Side-chain replacements in a minibinder against bacterial steroid delta-isomerase

The starting design is a 76-residue minibinder that sits against a bacterial steroid delta-isomerase through its third and fourth helices and its C-terminal tail. All structures are computed, and every statement about binding rests on a prediction for the interface, not on a measurement.

Target sequence: MIFKNGEGFKPDEIIQNTPQDLAQIQLNAYNAKDIESFLAVYSNDVEVYEFPDKLLYKGIEKMRETYQPFFKSSPELHCKLVNRIVNGNYVIDQELITGNPRKPEINATAMYEVDGGLIKKIWFLKLP

Starting binder sequence: MELSEKEQRILDVLKENFPDDPELLEDAVKIIRDPGLDLLKKVNRITDLDDEIAENSFEVFFDILEEEYGEDFFDR

The two are predicted to dock like this:
Amino acid sequence: MIFKNGEGFKPDEIIQNTPQDLAQIQLNAYNAKDIESFLAVYSNDVEVYEFPDKLLYKGIEKMRETYQPFFKSSPELHCKLVNRIVNGNYVIDQELITGNPRKPEINATAMYEVDGGLIKKIWFLKLP
Amino acid sequence: MELSEKEQRILDVLKENFPDDPELLEDAVKIIRDPGLDLLKKVNRITDLDDEIAENSFEVFFDILEEEYGEDFFDR
Repeated sequence: MIFKNGEGFKPDEIIQNTPQDLAQIQLNAYNAKDIESFLAVYSNDVEVYEFPDKLLYKGIEKMRETYQPFFKSSPELHCKLVNRIVNGNYVIDQELITGNPRKPEINATAMYEVDGGLIKKIWFLKLP
Repeated sequence: MELSEKEQRILDVLKENFPDDPELLEDAVKIIRDPGLDLLKKVNRITDLDDEIAENSFEVFFDILEEEYGEDFFDR
């Protein structure tokens, strides 16, 4: 039996990732350039926006097509988490990215909406 | 053949970097001629043809993709 008497296998022993866990998992995968671990926290129908409402693309396949070659070509890529805000099913990450092949330093802000244990939507705040 | 300027640049960099591999170029042309693929998919499929393509052609491919999709396409 799970915990022999139902106690050792409580629902919290099969705990779904929290919203901040999901944000951290994809950040760690990003820094490892690990496309499969990166994609694993996103829903199949994930929507990616430029804040506030410009849809950039939808779907896990388009996300793979975007990130897989980028990771492969960016061996020095590193995204430092500067601050994180967690509010319910939303996570907002302030990030400093270095090692991008095109720009020496990028300040980025991303907001994640989580549902059903997966990231369903991302908004990127575009800064000048 | 009616290749866009961006598609011709992809083929040109492959000719430069793989001068002794005509089969690679033939395979790349088949991908470029597929009307069901947008530019991102064409670049990705071509990159998959050989592990060295990403290593030696990525700057041209990044230029092409940023011109098509925006200068911040690879920001995050």

Binder helix 3 lies along the target helix bearing Lys62, Glu65 and Pro69, while helix 4 meets the target loop at Pro101 and Arg102. The tail ends in Arg76, which hydrogen-bonds to target Gln26 and Tyr112, forms a salt bridge with Glu95 and rests against Tyr30, Ile97 and Phe124, its backbone bonding to Tyr67. Each step alters the best binder so far, called the template, and is compared with it.

Step 1 is Leu40→Arg/Phe62→Val/Arg76→Leu. Leu40 lies against target Lys62 and Glu65, Phe62 against target Ser73, Pro101 and Arg102, and Arg76 fills the pocket around target Glu95. The variant ranks far worse and cannot be placed reliably. Leucine cannot reproduce arginine's polar bonds, a plausible cost, although no replacement is isolated.

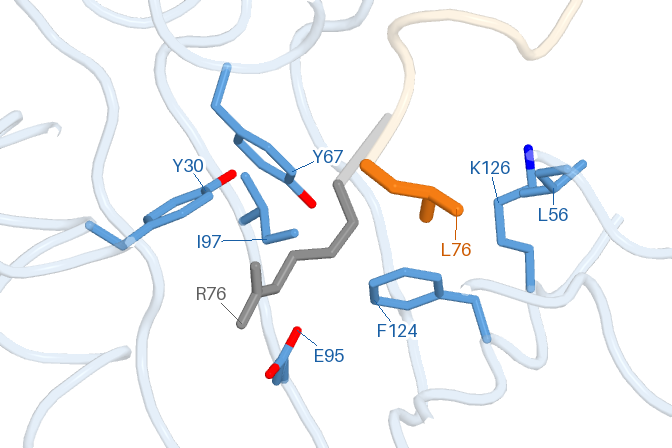
Arg76→Leu, with the old side chain gray, the new one orange, and target residues including Tyr30, Glu95 and Phe124 blue. In every panel, a dashed line is a polar contact in that particular model; the description keeps to bonds found in a majority of the models.

Step 2, Phe58→Met, changes a helix 4 residue that only grazes target Ser73 and Pro101. It is predicted to be neutral, and the template stays. Methionine still brushes Ser73, suggesting that the ring adds little here. The salt bridge from binder Asp72 to target Lys126 disappears without evident cost.

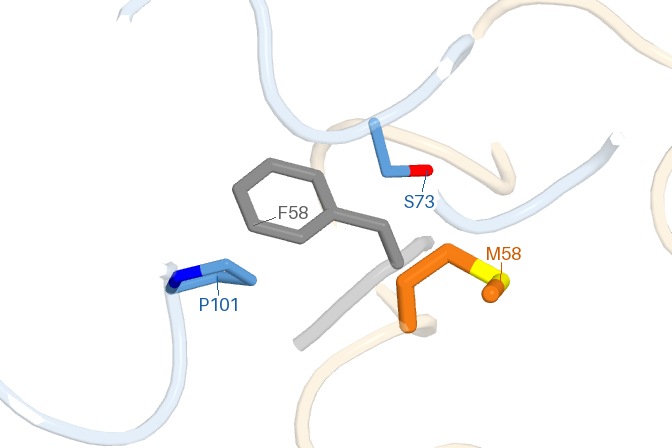
Phe58→Met beside target Ser73 and Pro101.

In step 3, Asp75→Glu lengthens a tail residue that pairs with target Lys103 and touches Ile106. Predicted affinity is lower, and no dependable binding geometry emerges. Since the charge is unchanged, side-chain reach or backbone preference probably matters.

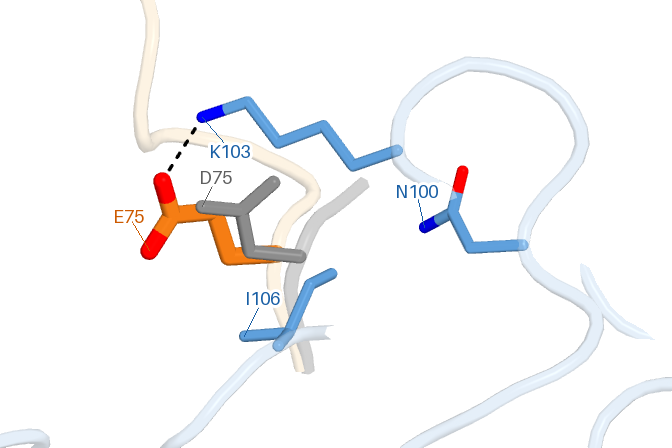
Asp75→Glu with target Asn100, Lys103 and Ile106.

Step 4 combines Asp38→Gln/Asp51→Gly/Asp63→Tyr. Asp38, in a loop, forms a salt bridge with target Lys62; in helix 4, Asp51 skims target Lys72 and Asp63 pairs with target Arg102. The combination comes out behind in the prediction, its placement uncertain. Lost charge pairing could be responsible, as could a glycine loosening the helix.

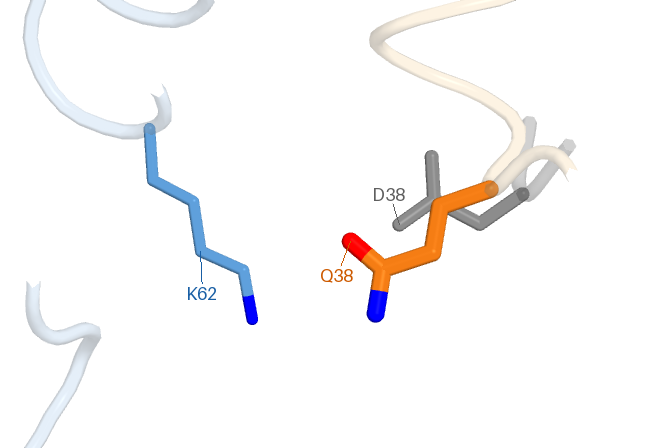
Asp38→Gln near target Lys62.

Step 5, Asp38→Gln/Asp72→Glu, alters the salt-bridge partners of target Lys62 and Lys126, respectively. It is computed to be strongly unfavorable. With no trustworthy model of the complex, the lost charge at 38 cannot be separated from the added length at 72.

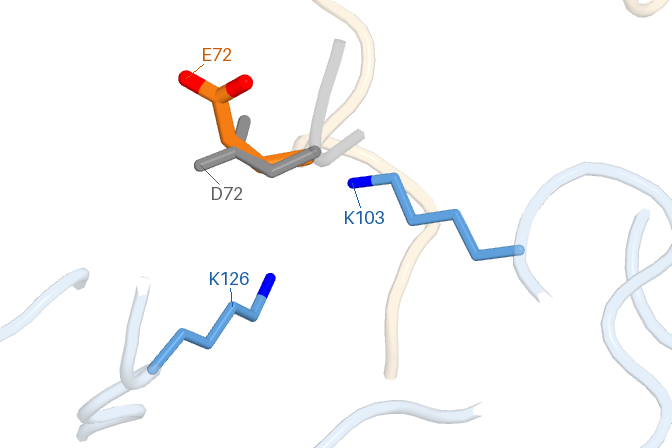
Asp72→Glu with target Lys103 and Lys126.

Step 6 is Lys15→Glu/Asp38→Ser/Phe62→Tyr. Lys15, in helix 1, has no lasting target contact, whereas Asp38 pairs with target Lys62 and Phe62 nestles against target Ser73, Pro101 and Arg102. Predicted affinity is much lower, and the binding mode is unresolved. A hydroxyl may fit poorly at 62, but either accompanying replacement could also contribute.

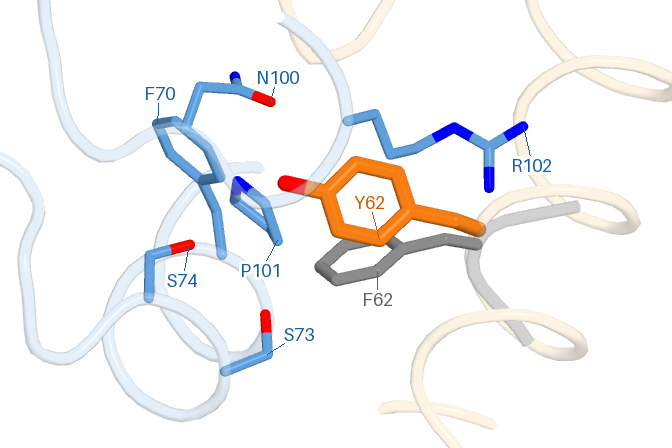
Phe62→Tyr among target residues including Phe70, Ser73, Pro101 and Arg102.

Step 7, Asp63→Asn, puts an amide in place of the carboxylate paired with target Arg102. The variant ranks worse. Asn63 keeps a hydrogen bond to Arg102, while binder Phe62 leaves target Pro101 and binder Asp72 loses its bridge to target Lys126. Because the side chains are similar in size, the negative charge appears to be what counts.

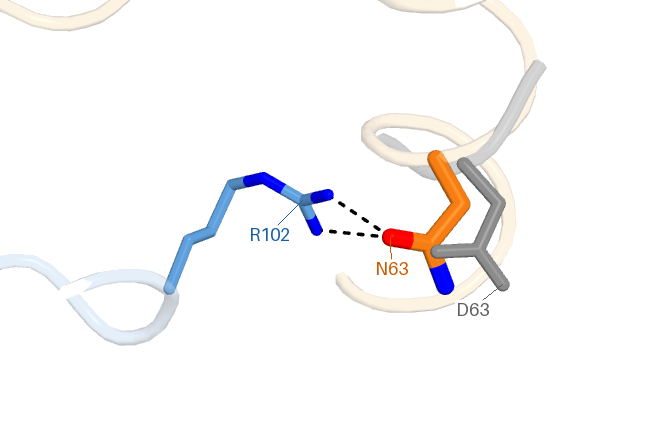
Asp63→Asn beside target Arg102.

Step 8 introduces Phe58→Met/Phe62→Trp/Arg76→Trp. Both phenylalanines face target Ser73 and Pro101, Phe58 only loosely, and Arg76 pairs with target Glu95. The set is predicted to be deleterious and yields no reliable arrangement. Met58 alone is neutral, so suspicion falls on the bulky tryptophans.

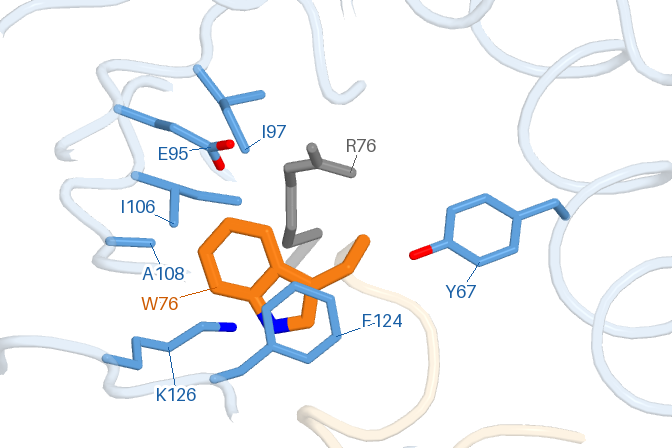
Arg76→Trp among target residues including Tyr67, Glu95, Ile97 and Phe124.

In step 9, Phe74→Ile changes a tail residue that leans on target Phe70 and bonds through its backbone to Asn100. It comes out behind in the prediction. Isoleucine touches target Thr66, Tyr67 and Phe70, but binder Phe62 parts from target Ser73 and Pro101, and binder Asn44 loses a hydrogen bond to target Glu65. The branched side chain may shift how the whole binder sits, outweighing its local contacts.

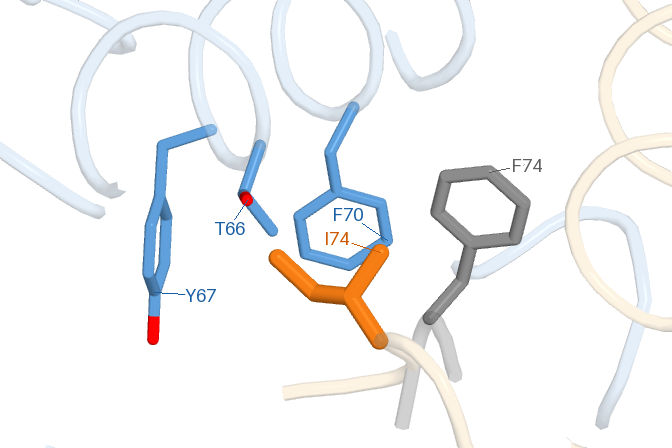
Phe74→Ile with target Thr66, Tyr67 and Phe70.

Step 10 is Asn44→His/Glu55→Leu. Asn44, in helix 3, hydrogen-bonds to target Glu65 and touches Pro69; Glu55, in helix 4, makes no persistent contact. The pair is predicted to be beneficial and enters the template. His44 spreads across target Arg64, Glu65, Gln68 and Pro69, hydrogen-bonding to Gln68, while Leu55 reaches target Ser73 and Pro75. Broader packing is the likely reason, though neither replacement can be credited alone.

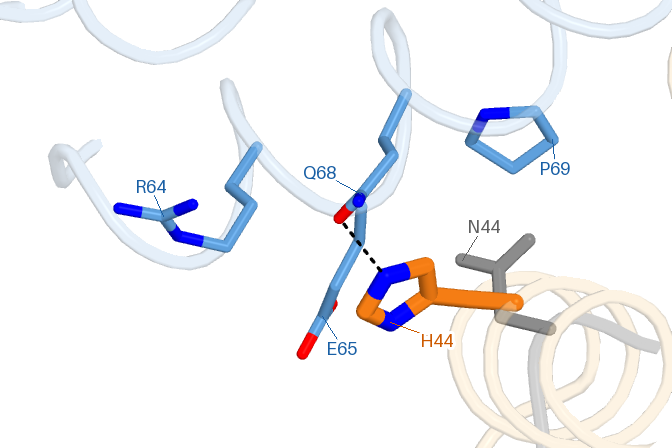
Asn44→His with target Arg64, Glu65, Gln68 and Pro69.

Step 11, Phe62→Thr, replaces a ring that now rests on target Phe70, Pro101 and Arg102. The variant ranks far worse and has no convincing docked position. Small, polar threonine presumably cannot cover this patch, which suggests that the phenyl ring is an anchor.

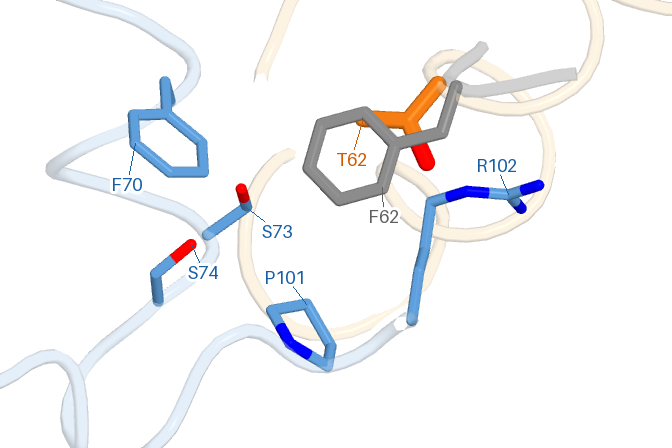
Phe62→Thr among target residues including Phe70, Pro101 and Arg102.

Step 12 makes Leu40→Phe/Lys41→Pro/Arg76→Gly. Leu40 and Lys41 both touch target Glu65, the lysine through a salt bridge, and Arg76 occupies the pocket at target Glu95. The result is computed to be highly unfavorable, with no settled orientation. Glycine would empty the pocket and proline could distort helix 3, but the individual effects are unknown.

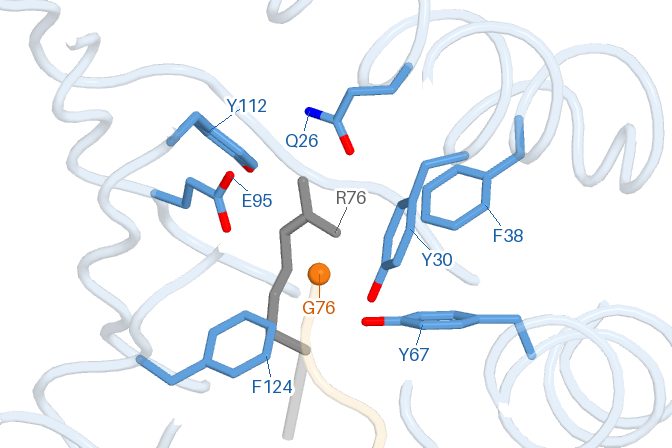
Arg76→Gly among target residues including Gln26, Tyr30, Glu95 and Tyr112.

In step 13, Asp48→Glu extends a helix 3 residue that pairs with target Lys72. Predicted affinity is higher, and the replacement is carried forward. Glu48 keeps the salt bridge and adds a hydrogen bond to target Gln68, while binder Asp75 gains a bridge to target Lys126. The extra methylene probably lets the carboxylate reach the target helix more comfortably.

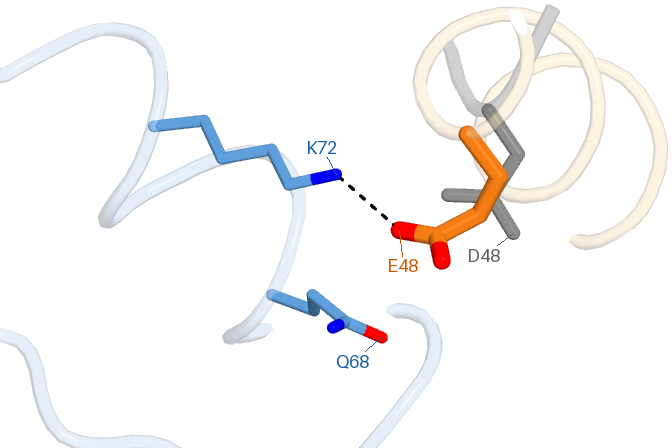
Asp48→Glu with target Gln68 and Lys72.

Step 14, Phe58→Met/Glu59→Asp/Ile64→Val, falls within helix 4. Phe58 now sits against target Ser73 and Pro101, Glu59 just reaches target Arg102, and Ile64 has no stable target contact. This variant comes out ahead in the prediction and becomes the template. Met58 lies on target Pro69 and Ser73, the Asp59 backbone hydrogen-bonds to target Arg102, and Val64 stays out of contact. Binder Asp51 gains a salt bridge to target Lys72, and binder Phe73 and Phe74 meet target Tyr57 and Thr66, respectively, although the recently gained contacts with target Pro75 and Lys126 lapse. Since Met58 alone is neutral in the earlier template, the benefit may come from its companions or from the changed context.

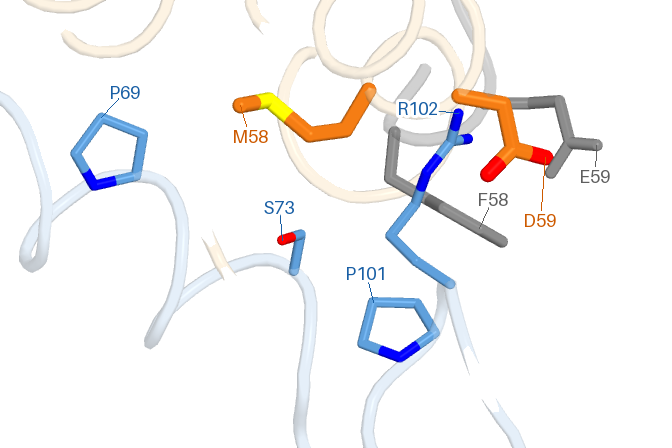
Phe58→Met/Glu59→Asp with target Pro69, Ser73, Pro101 and Arg102.

Step 15, Asp63→Lys, reverses the charge of a salt-bridge partner of target Arg102. It is predicted to be strongly deleterious. Lys63 hardly meets Arg102, binder Glu48 loses its bridge to target Lys72, and binder Phe62 lifts off target Ser73 and Pro101. Repulsion is the likely cause, consistent with the milder penalty for neutral asparagine.

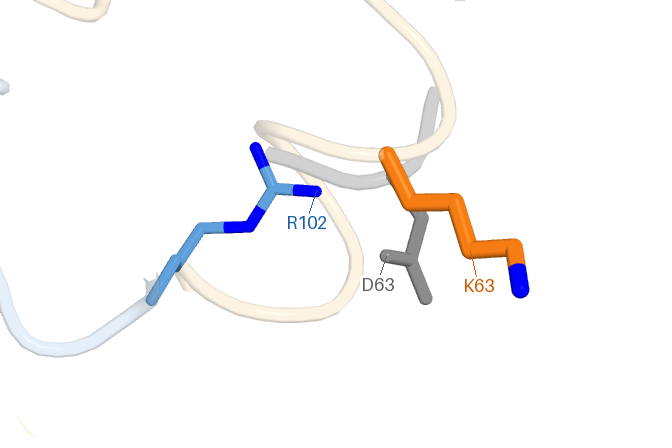
Asp63→Lys beside target Arg102.

Step 16, Glu48→Asp, restores the original residue at a position that pairs with target Lys72. The variant ranks far worse, so glutamate stays. Asp48 retains the bridge and binder Leu40 gains contact with target Thr66, but binder Asp51 and Asp72 lose their bridges to target Lys72 and Lys126. The direction agrees with step 13 in suggesting a need for reach, though the contacts do not fully explain so large a drop.

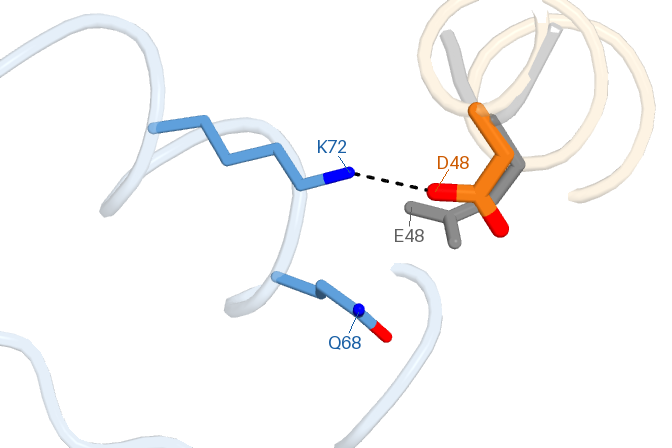
Glu48→Asp with target Gln68 and Lys72.

The best design overall is the template from step 14, carrying Asn44→His/Asp48→Glu/Glu55→Leu/Phe58→Met/Glu59→Asp/Ile64→Val. In the prediction it ranks far better than the starting design, and its interface is modelled with confidence.

Final binder sequence: MELSEKEQRILDVLKENFPDDPELLEDAVKIIRDPGLDLLKKVHRITELDDEIALNSMDVFFDVLEEEYGEDFFDR

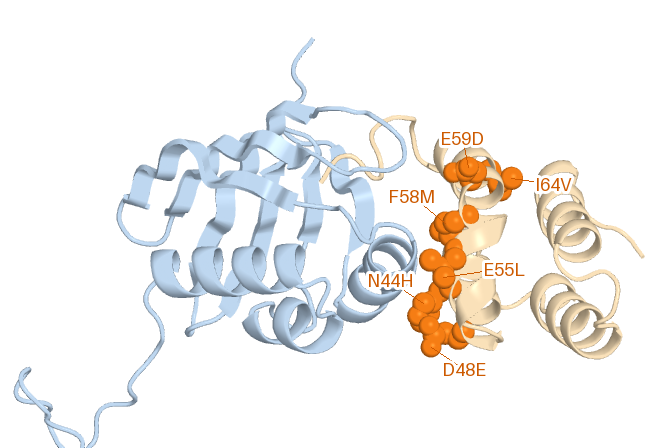
The final complex, with the target pale blue, the binder pale orange and side chains that differ from the start as orange spheres.

The predictions favor a binder that meets this target's basic residues with well-placed acids and covers the patch around target Phe70 with phenyl rings. Single replacements support phenylalanine at binder positions 62 and 74, a negative charge at 63 facing target Arg102, glutamate at 48 facing target Lys72, and aspartate at 75 facing target Lys103. Aspartate and glutamate are thus not interchangeable, and the preferred length depends on the site. His44 with Leu55, and Met58 with Asp59 and Val64, are favored as groups. Arg76, in the pocket at target Glu95, and Asp38, beside target Lys62, appear worth keeping, although they are only ever replaced alongside other residues. The predictions disfavor a small polar residue at 62, isoleucine at 74, and a neutral or, above all, positive side chain at 63.